# A nanobody against a DUF6455 protein, substitution by substitution

We start with a nanobody resting against a largely helical surface of its target, a DUF6455 domain-containing protein from Rhodobacterales.

The target sequence, possibly a single domain: MDGSPDRLGDLSRHFWLARSVARVMGLNLSECIARGKLTEDQYARMITRCRAGGCAVMCEAWLATQTSRCDKAPSHCAIAEDLNRLAK

The starting nanobody: QVQLVESGGGLVQAGGSLRLSCAASGSLYGISFTGWYRQAPGKQRELVAVIFRSGTTLYADSVEGRSTISSDNAKNTVYLQLSSLKPEDTAVYYCNALVLVRGRPRIFGEYWGQGTQVTVSS

The two are predicted to dock like this:
């Protein structure tokens, strides 16, 4: 099995998920690009990894329960390493 | 001050094609990425396609194979070509862009257009 599922998750869903998890961690991904912490190509690759991660339903459930900021990305998140690096 | 203006919408028969444009104007130095979104009545806005300044593109499954997003950076304009249109493509289409509004220091702003209506009849 290659590193992605038979088809990628929905673009709109995962674009929103990635930005939403980032917001719970106190990150604004557009600001990360503006400050040079994240390149445009890195952002595109993050979204593709998020779509390939197979965790959308779990991620949506996790987001629905968050009431305060988290210091680290949730363990289910396919882009956890990227998000944790940006949060440093 | 930056403004995004969508154009190219209209009424089209199923199976037809449309080319949407998103033109950025005002005091800007470039566009980092542009996303095309759409919102059908009673539905949530959904991201359809994205193009980055590097030329990298991403497509939603709903339009993959039937759409092409492209850019003319000299004109600060992004295009979305839609083909094989279906009634379910009926929506207001919006562009959203991360725009470089000052070069030194580098300052970005995120902007939305006001939308263009696409109506696909059966």
């Amino acid at each position: 099995m290659d590193g992605s599922p038979d088809r990628l998750g929905d673009l709109s869903r995962h674009f929103w998920l990635a930005r939403s998890v980032a917001r719970v961690m106190g990150l604004n991904l557009s600001e990360c690009i503006a400050r040079g912490k994240l390149t445009e190509d890195q952002y595109a690759r993050m979204i593709t990894r998020c779509r390939a991660g197979g965790c959308a339903v779990m991620c949506e459930a996790w987001l629905a329960t968050q009431t305060s900021r988290c210091d680290k990305a949730p363990s289910h998140c396919a882009i956890a390493e990227d998000l944790n690096r940006l949060a440093k | 001050q930056v403004q995004l203006v969508e154009s190219g919408g209209g009424l089209v028969q199923a199976g037809g094609s449309l080319r949407l444009s998103c033109a950025a104007s005002g005091s800007l130095y470039g566009i980092s990425f542009t996303g095309w979104y759409r919102q059908a009545p009673g539905k949530q806005r959904e991201l359809v396609a994205v193009i980055f300044r590097s030329g990298t593109t991403l497509y939603a499954d709903s339009v993959e194979g039937r759409s092409t997003i492209s850019s003319d950076n000299a004109k600060n304009t992004v295009y979305l070509q839609l083909s094989s249109l279906k009634p379910e493509d009926t929506a207001v289409y919006y562009c959203n862009a991360l725009v470089l509004v000052r070069g030194r220091p580098r300052i970005f702003g995120e902007y939305w257009g006001q939308g263009t209506q696409v109506t696909v009849s059966s």

All structures and binding outcomes here are predictions from modeled interfaces, not measurements. Residues are numbered sequentially along each chain, without an antibody numbering scheme.

The binder's framework L47 lies against target L11, S12 and F15, and its D61 pairs with target R51. In CDR1, S32 hydrogen-bonds to target E40, while F33 rests on target I33 and Y43. CDR2 brings the nonpolar F52 and L58, with S54 and T56 hydrogen-bonding to target D41. From CDR3, L98, F108 and E110 reach target S30, A34 and R19, respectively.

Every substitution is in the binder, and each candidate is compared with the current lead, initially this design.

## R104I and E110D

A note on R104I with E110D: predicted binding goes down sharply. Both sit in CDR3, where R104 has no stable contact and E110 forms a salt bridge with target R19. The candidate cannot be placed with confidence. A shorter acid may struggle to reach R19, but we cannot separate the two substitutions, and neither is kept.

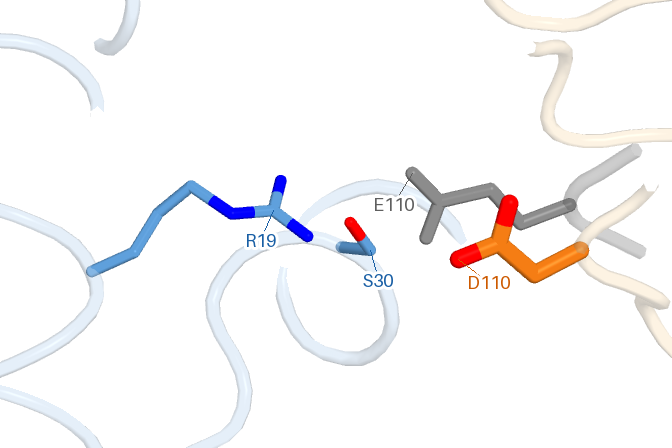
E110D near target R19 and S30, with the old side chain gray, the new one orange and target residues blue. Dashes in these pictures mark polar contacts in a single prediction; the text counts only contacts that most of the models share.

## L58I

Once L58I is in the sequence, affinity is expected to be much lower. This CDR2 leucine nestles against target L11 and I47, whereas the isoleucine version has no reliable docked position. Isoleucine is just as greasy but branches closer to the backbone, so shape probably matters here. Leucine stays.

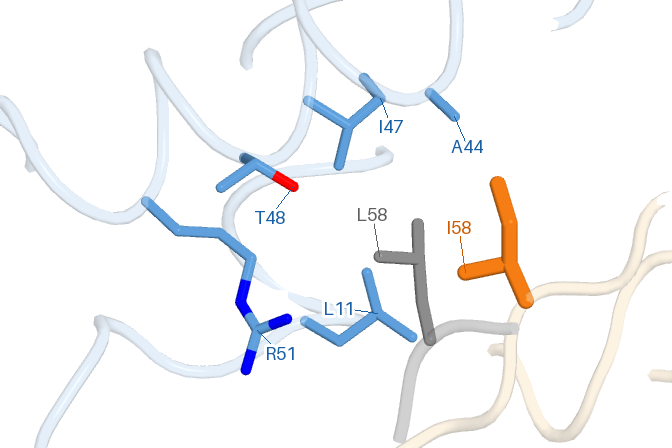
L58I with target L11, A44, I47, T48 and R51.

## L100R

Engineered into the current lead, L100R tightens predicted binding. Neither residue at this CDR3 position holds a lasting contact with the target. Elsewhere, binder R53 gains a salt bridge to target E40, while binder D61 loses its bridge to target R51. These contacts do not clearly explain the gain, but the candidate becomes the current lead.

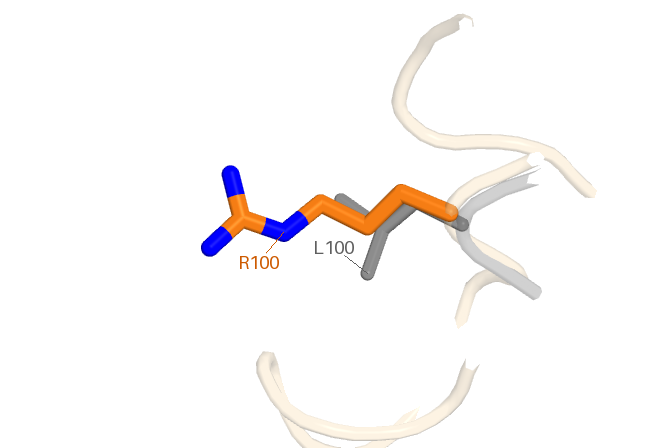
L100R, with no target residue close enough to be drawn.

## R106G

In terms of binding, R106G presumably makes the nanobody inferior to the current lead. The CDR3 arginine only grazes target R35, and glycine makes no persistent contact. So little is lost that the contacts offer no real explanation, though glycine may make the loop too flexible. We keep arginine.

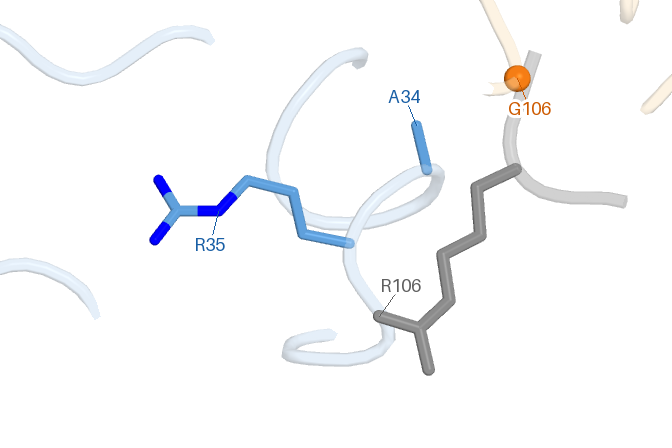
R106G beside target A34 and R35.

## F52Y

For F52Y, modeled binding goes down steeply. In CDR2, F52 presses against target E40, Y43 and A44, and with tyrosine no convincing complex emerges. The only addition is a hydroxyl, which suggests that this spot lacks the room, or a polar partner, to accept one. Phenylalanine remains.

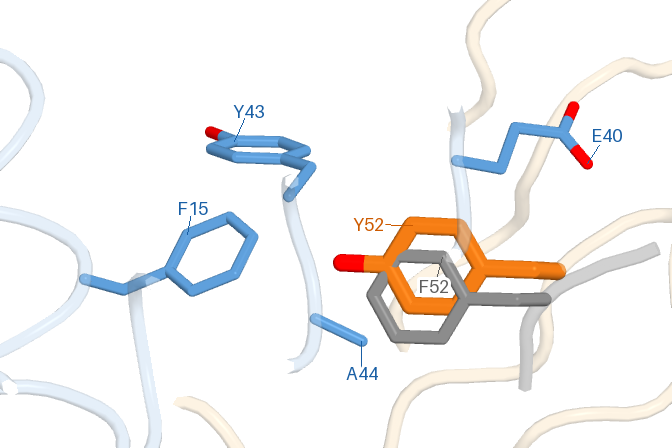
F52Y among target F15, E40, Y43 and A44.

## E110D

With E110D alone in the sequence, predicted affinity is lower. Glutamate's salt bridge to target R19 dwindles to a glancing contact with aspartate. The charge is the same, but the side chain is one carbon shorter, so reach is the likely problem. The current lead is unchanged.

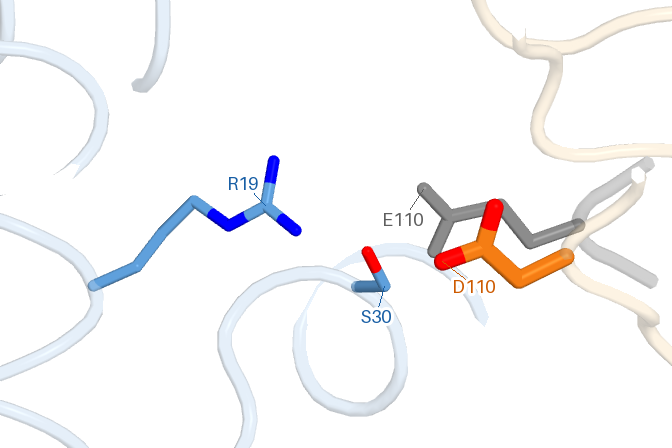
E110D with target R19 and S30.

## S32G and F108L

Built into the current lead, S32G and F108L greatly loosen modeled binding. In CDR1, glycine gives up serine's hydrogen bond and packing with target E40. In CDR3, leucine still touches target A34, as phenylalanine did. Binder F33 also shifts from target I33 and Y43 to F15. Either substitution could be responsible, and both are dropped.

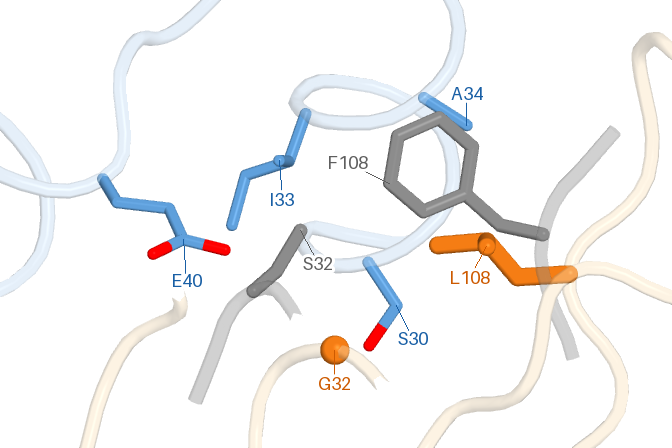
S32G and F108L with target S30, I33, A34 and E40.

## F33G

As a binder, the F33G candidate is predicted to be far inferior to the current lead. Glycine removes the CDR1 ring that lies on target I33 and Y43, and the docking becomes uncertain. That ring plausibly fills space between the proteins that glycine would leave empty. We discard the substitution.

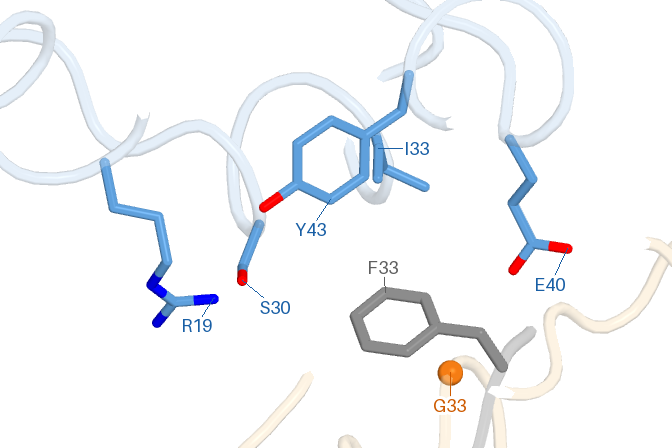
F33G with target R19, S30, I33, E40 and Y43.

## F33S

A note on F33S: computed binding falls a long way. Again the ring against target I33 and Y43 is gone, and again there is no trustworthy pose. Serine is less flexible than glycine and offers a hydroxyl, so their shared shortcoming appears to be size. This candidate is set aside too.

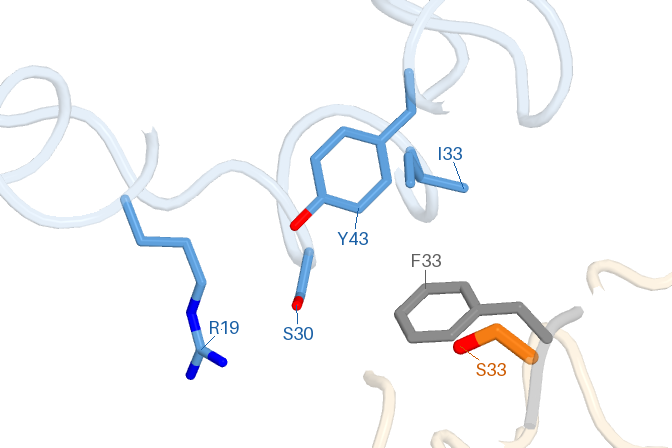
F33S with target R19, S30, I33 and Y43.

## L98K

Once L98K is in place, affinity is expected to be far lower. This CDR3 leucine packs against target S30 and I33, while lysine hydrogen-bonds to S30. Meanwhile, binder F33 leaves target I33 and Y43, and binder L47 loses its backbone hydrogen bond to target S12. A long, positive side chain seems to unsettle the wider interface, so we do not keep it.

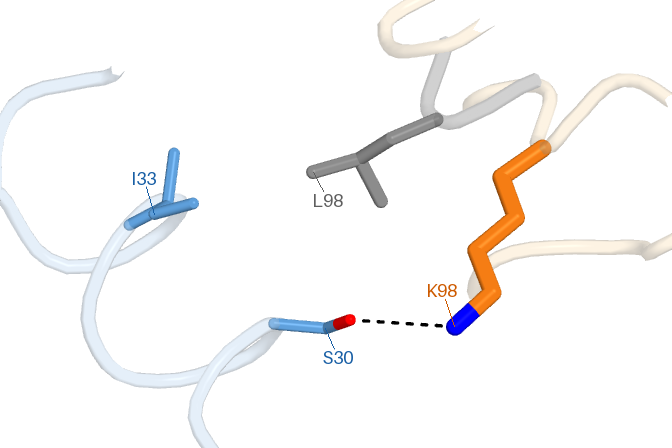
L98K beside target S30 and I33.

## F33Y and S54R

Introduced together, F33Y and S54R tighten predicted binding. The ring at binder position 33 moves from target I33 and Y43 onto F15, and tyrosine hydrogen-bonds to target R19. In CDR2, serine's hydrogen bond to target D41 gives way to arginine packing against E40, with a backbone hydrogen bond.

Around them, binder S32 switches from target E40 to S30, and binder R53 trades its salt bridge with E40 for a backbone hydrogen bond. Tyrosine offers both bulk and a polar tip, and arginine may suit the acidic patch, but neither earns the credit alone. Both enter the current lead.

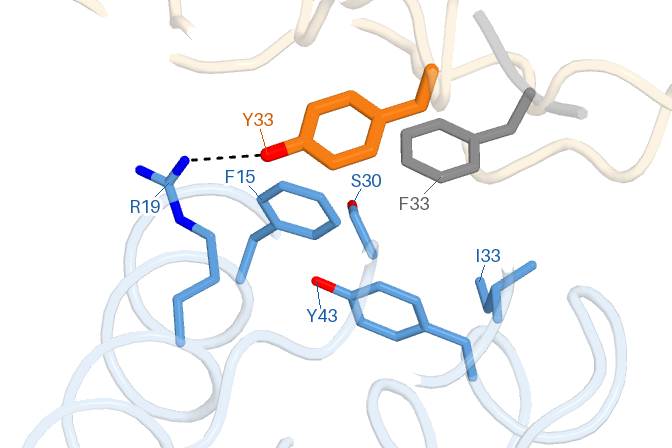
F33Y with target F15, R19, S30, I33 and Y43.

## L98D

In terms of binding, L98D presumably makes the nanobody superior to the current lead. Leucine by now only brushes target S30, whereas aspartate packs against it and forms a hydrogen bond. Further along CDR3, I107 gains contact with target E31, and F108 a backbone hydrogen bond to target N28.

Lysine also bonded to S30, in an earlier lead, so that bond alone is unlikely to be the explanation. A short, negative side chain may simply seat the loop better. We carry L98D forward.

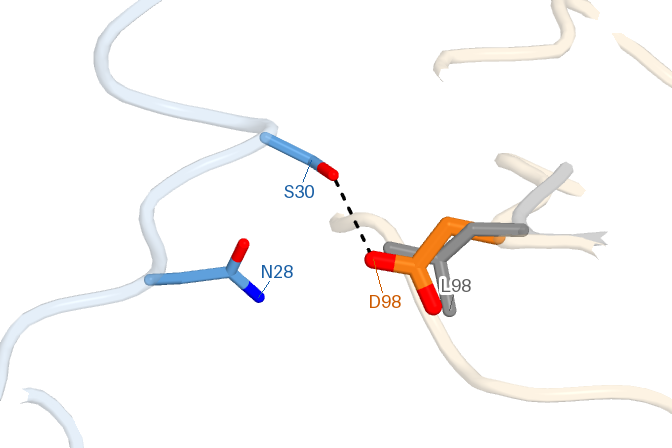
L98D beside target N28 and S30.

## F108L

For F108L on its own, predicted binding drops sharply. F108 now lies against target S30 and E31, with backbone hydrogen bonds to N28 and E31. Leucine keeps none of this, and neighboring binder I107 lets go of E31 as well. The ring probably positions this stretch of CDR3 so that its backbone can bond. Phenylalanine stays.

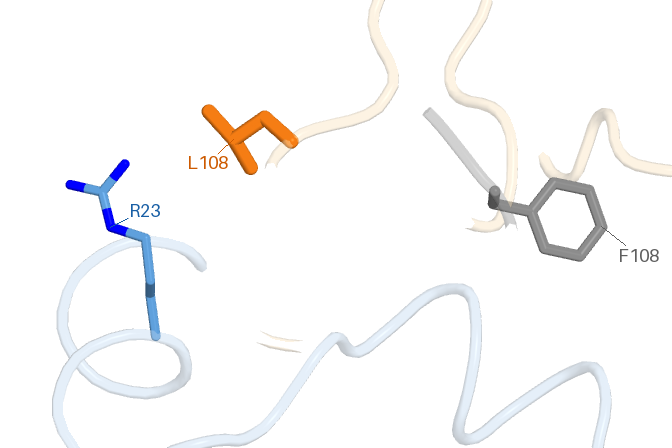
F108L with target R23, the old binder laid onto the new pose.

## T56V

With T56V in the sequence, expected affinity is about the same. This CDR2 threonine hydrogen-bonds to target E40 and D41, and the similarly shaped valine packs against them instead. The hydroxyl therefore seems dispensable, but without a gain the current lead stands.

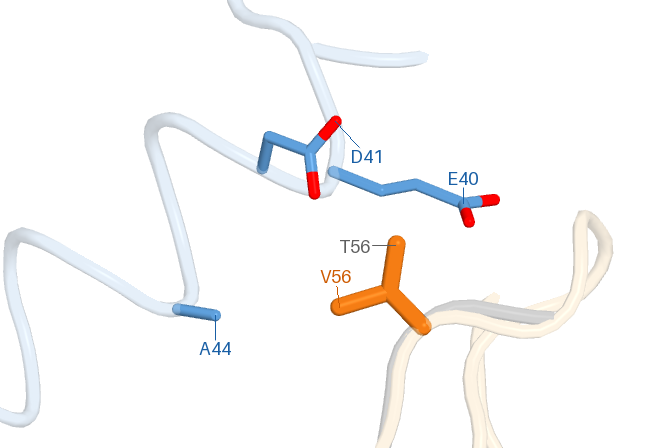
T56V with target E40, D41 and A44.

## Y33L and R100H

Engineered into the current lead, Y33L and R100H roughly preserve modeled binding. Leucine retains contact with target F15 and adds Y43, but loses tyrosine's hydrogen bond to R19. Binder R100 now pairs with target E31 while sitting near the like-charged R35, and histidine engages neither.

Binder D98 gains a salt bridge to target R19, while binder F108 loses its backbone bonds and picks up target A34. Gains and losses may cancel, and we adopt neither substitution.

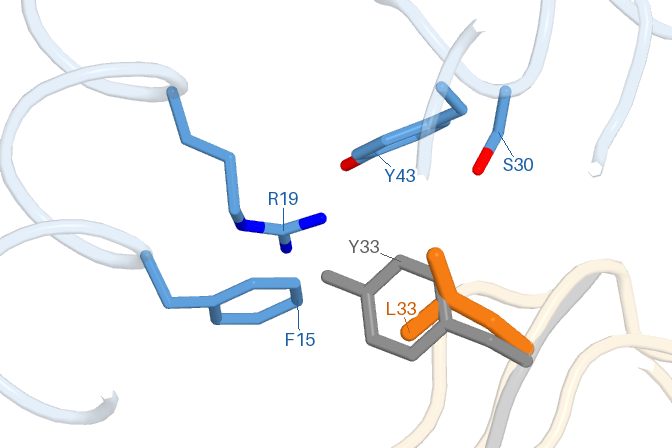
Y33L with target F15, R19, S30 and Y43.

## Y33R and F108Y

As a binder, the candidate with Y33R and F108Y is predicted to be on par with the current lead. Arginine still packs against target F15, but replaces the hydrogen bond to R19 with a nearby like charge. R19 pairs with binder D98 instead of E110, perhaps softening the cost. Tyrosine at binder position 108 reproduces phenylalanine's contacts with target N28, S30 and E31, consistent with the ring being what matters. Neither is carried forward.

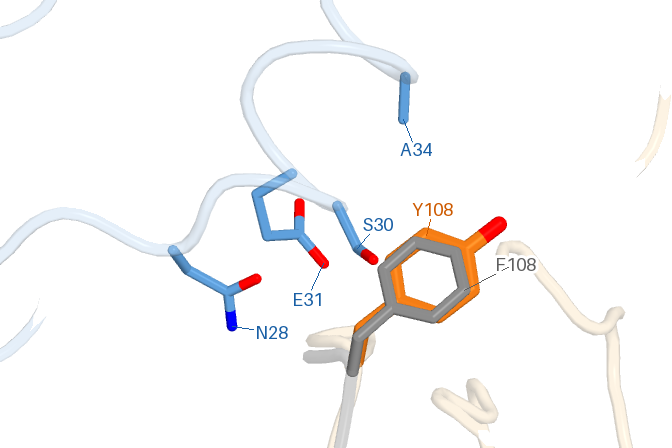
F108Y with target N28, S30, E31 and A34.

## The resulting design

The best design overall carries F33Y, S54R, L98D and L100R. Its interface is modeled with confidence, and its predicted binding is far better than at the start.

Its sequence: QVQLVESGGGLVQAGGSLRLSCAASGSLYGISYTGWYRQAPGKQRELVAVIFRRGTTLYADSVEGRSTISSDNAKNTVYLQLSSLKPEDTAVYYCNADVRVRGRPRIFGEYWGQGTQVTVSS

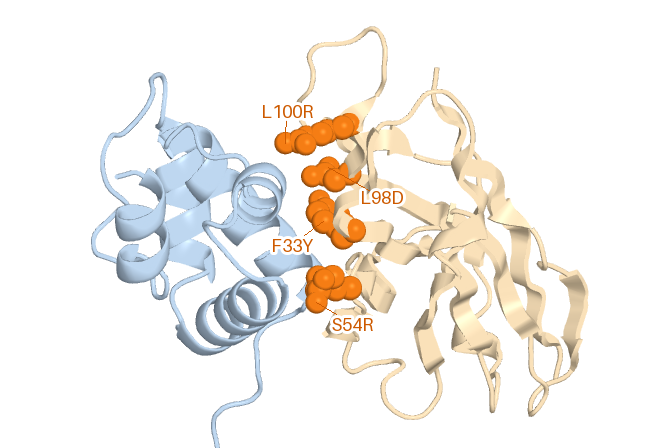
The whole final complex, with the target pale blue, the binder pale orange and side chains that differ from the start as orange spheres.

## What this target wants

The predictions favor a closely fitted nonpolar center: binder L58 against target L11, A44 and I47, and binder F52 against target I33, E40 and Y43. Even isoleucine at 58 or tyrosine at 52 is strongly disfavored. Framework L47 and D61 also hold the interface, though neither was varied.

Binder position 33 appears to need a sizable side chain, which in the later designs covers target F15. Tyrosine serves, leucine and arginine are tolerated in the pairs tried, and glycine and serine are best avoided.

In CDR3, the predictions favor aspartate over leucine or lysine at 98, facing target S30, and an aromatic ring rather than leucine at 108, beside target S30 and E31. They prefer arginine to leucine at 100, near target E31, and to glycine at 106. Target R19 has an acidic partner in the final design and its near equals, and from binder position 110 glutamate reaches it better than aspartate.

Finally, at the target's acidic E40 and D41, binder position 56 accepts threonine or valine, while arginine at 54 is favored in combination with Y33.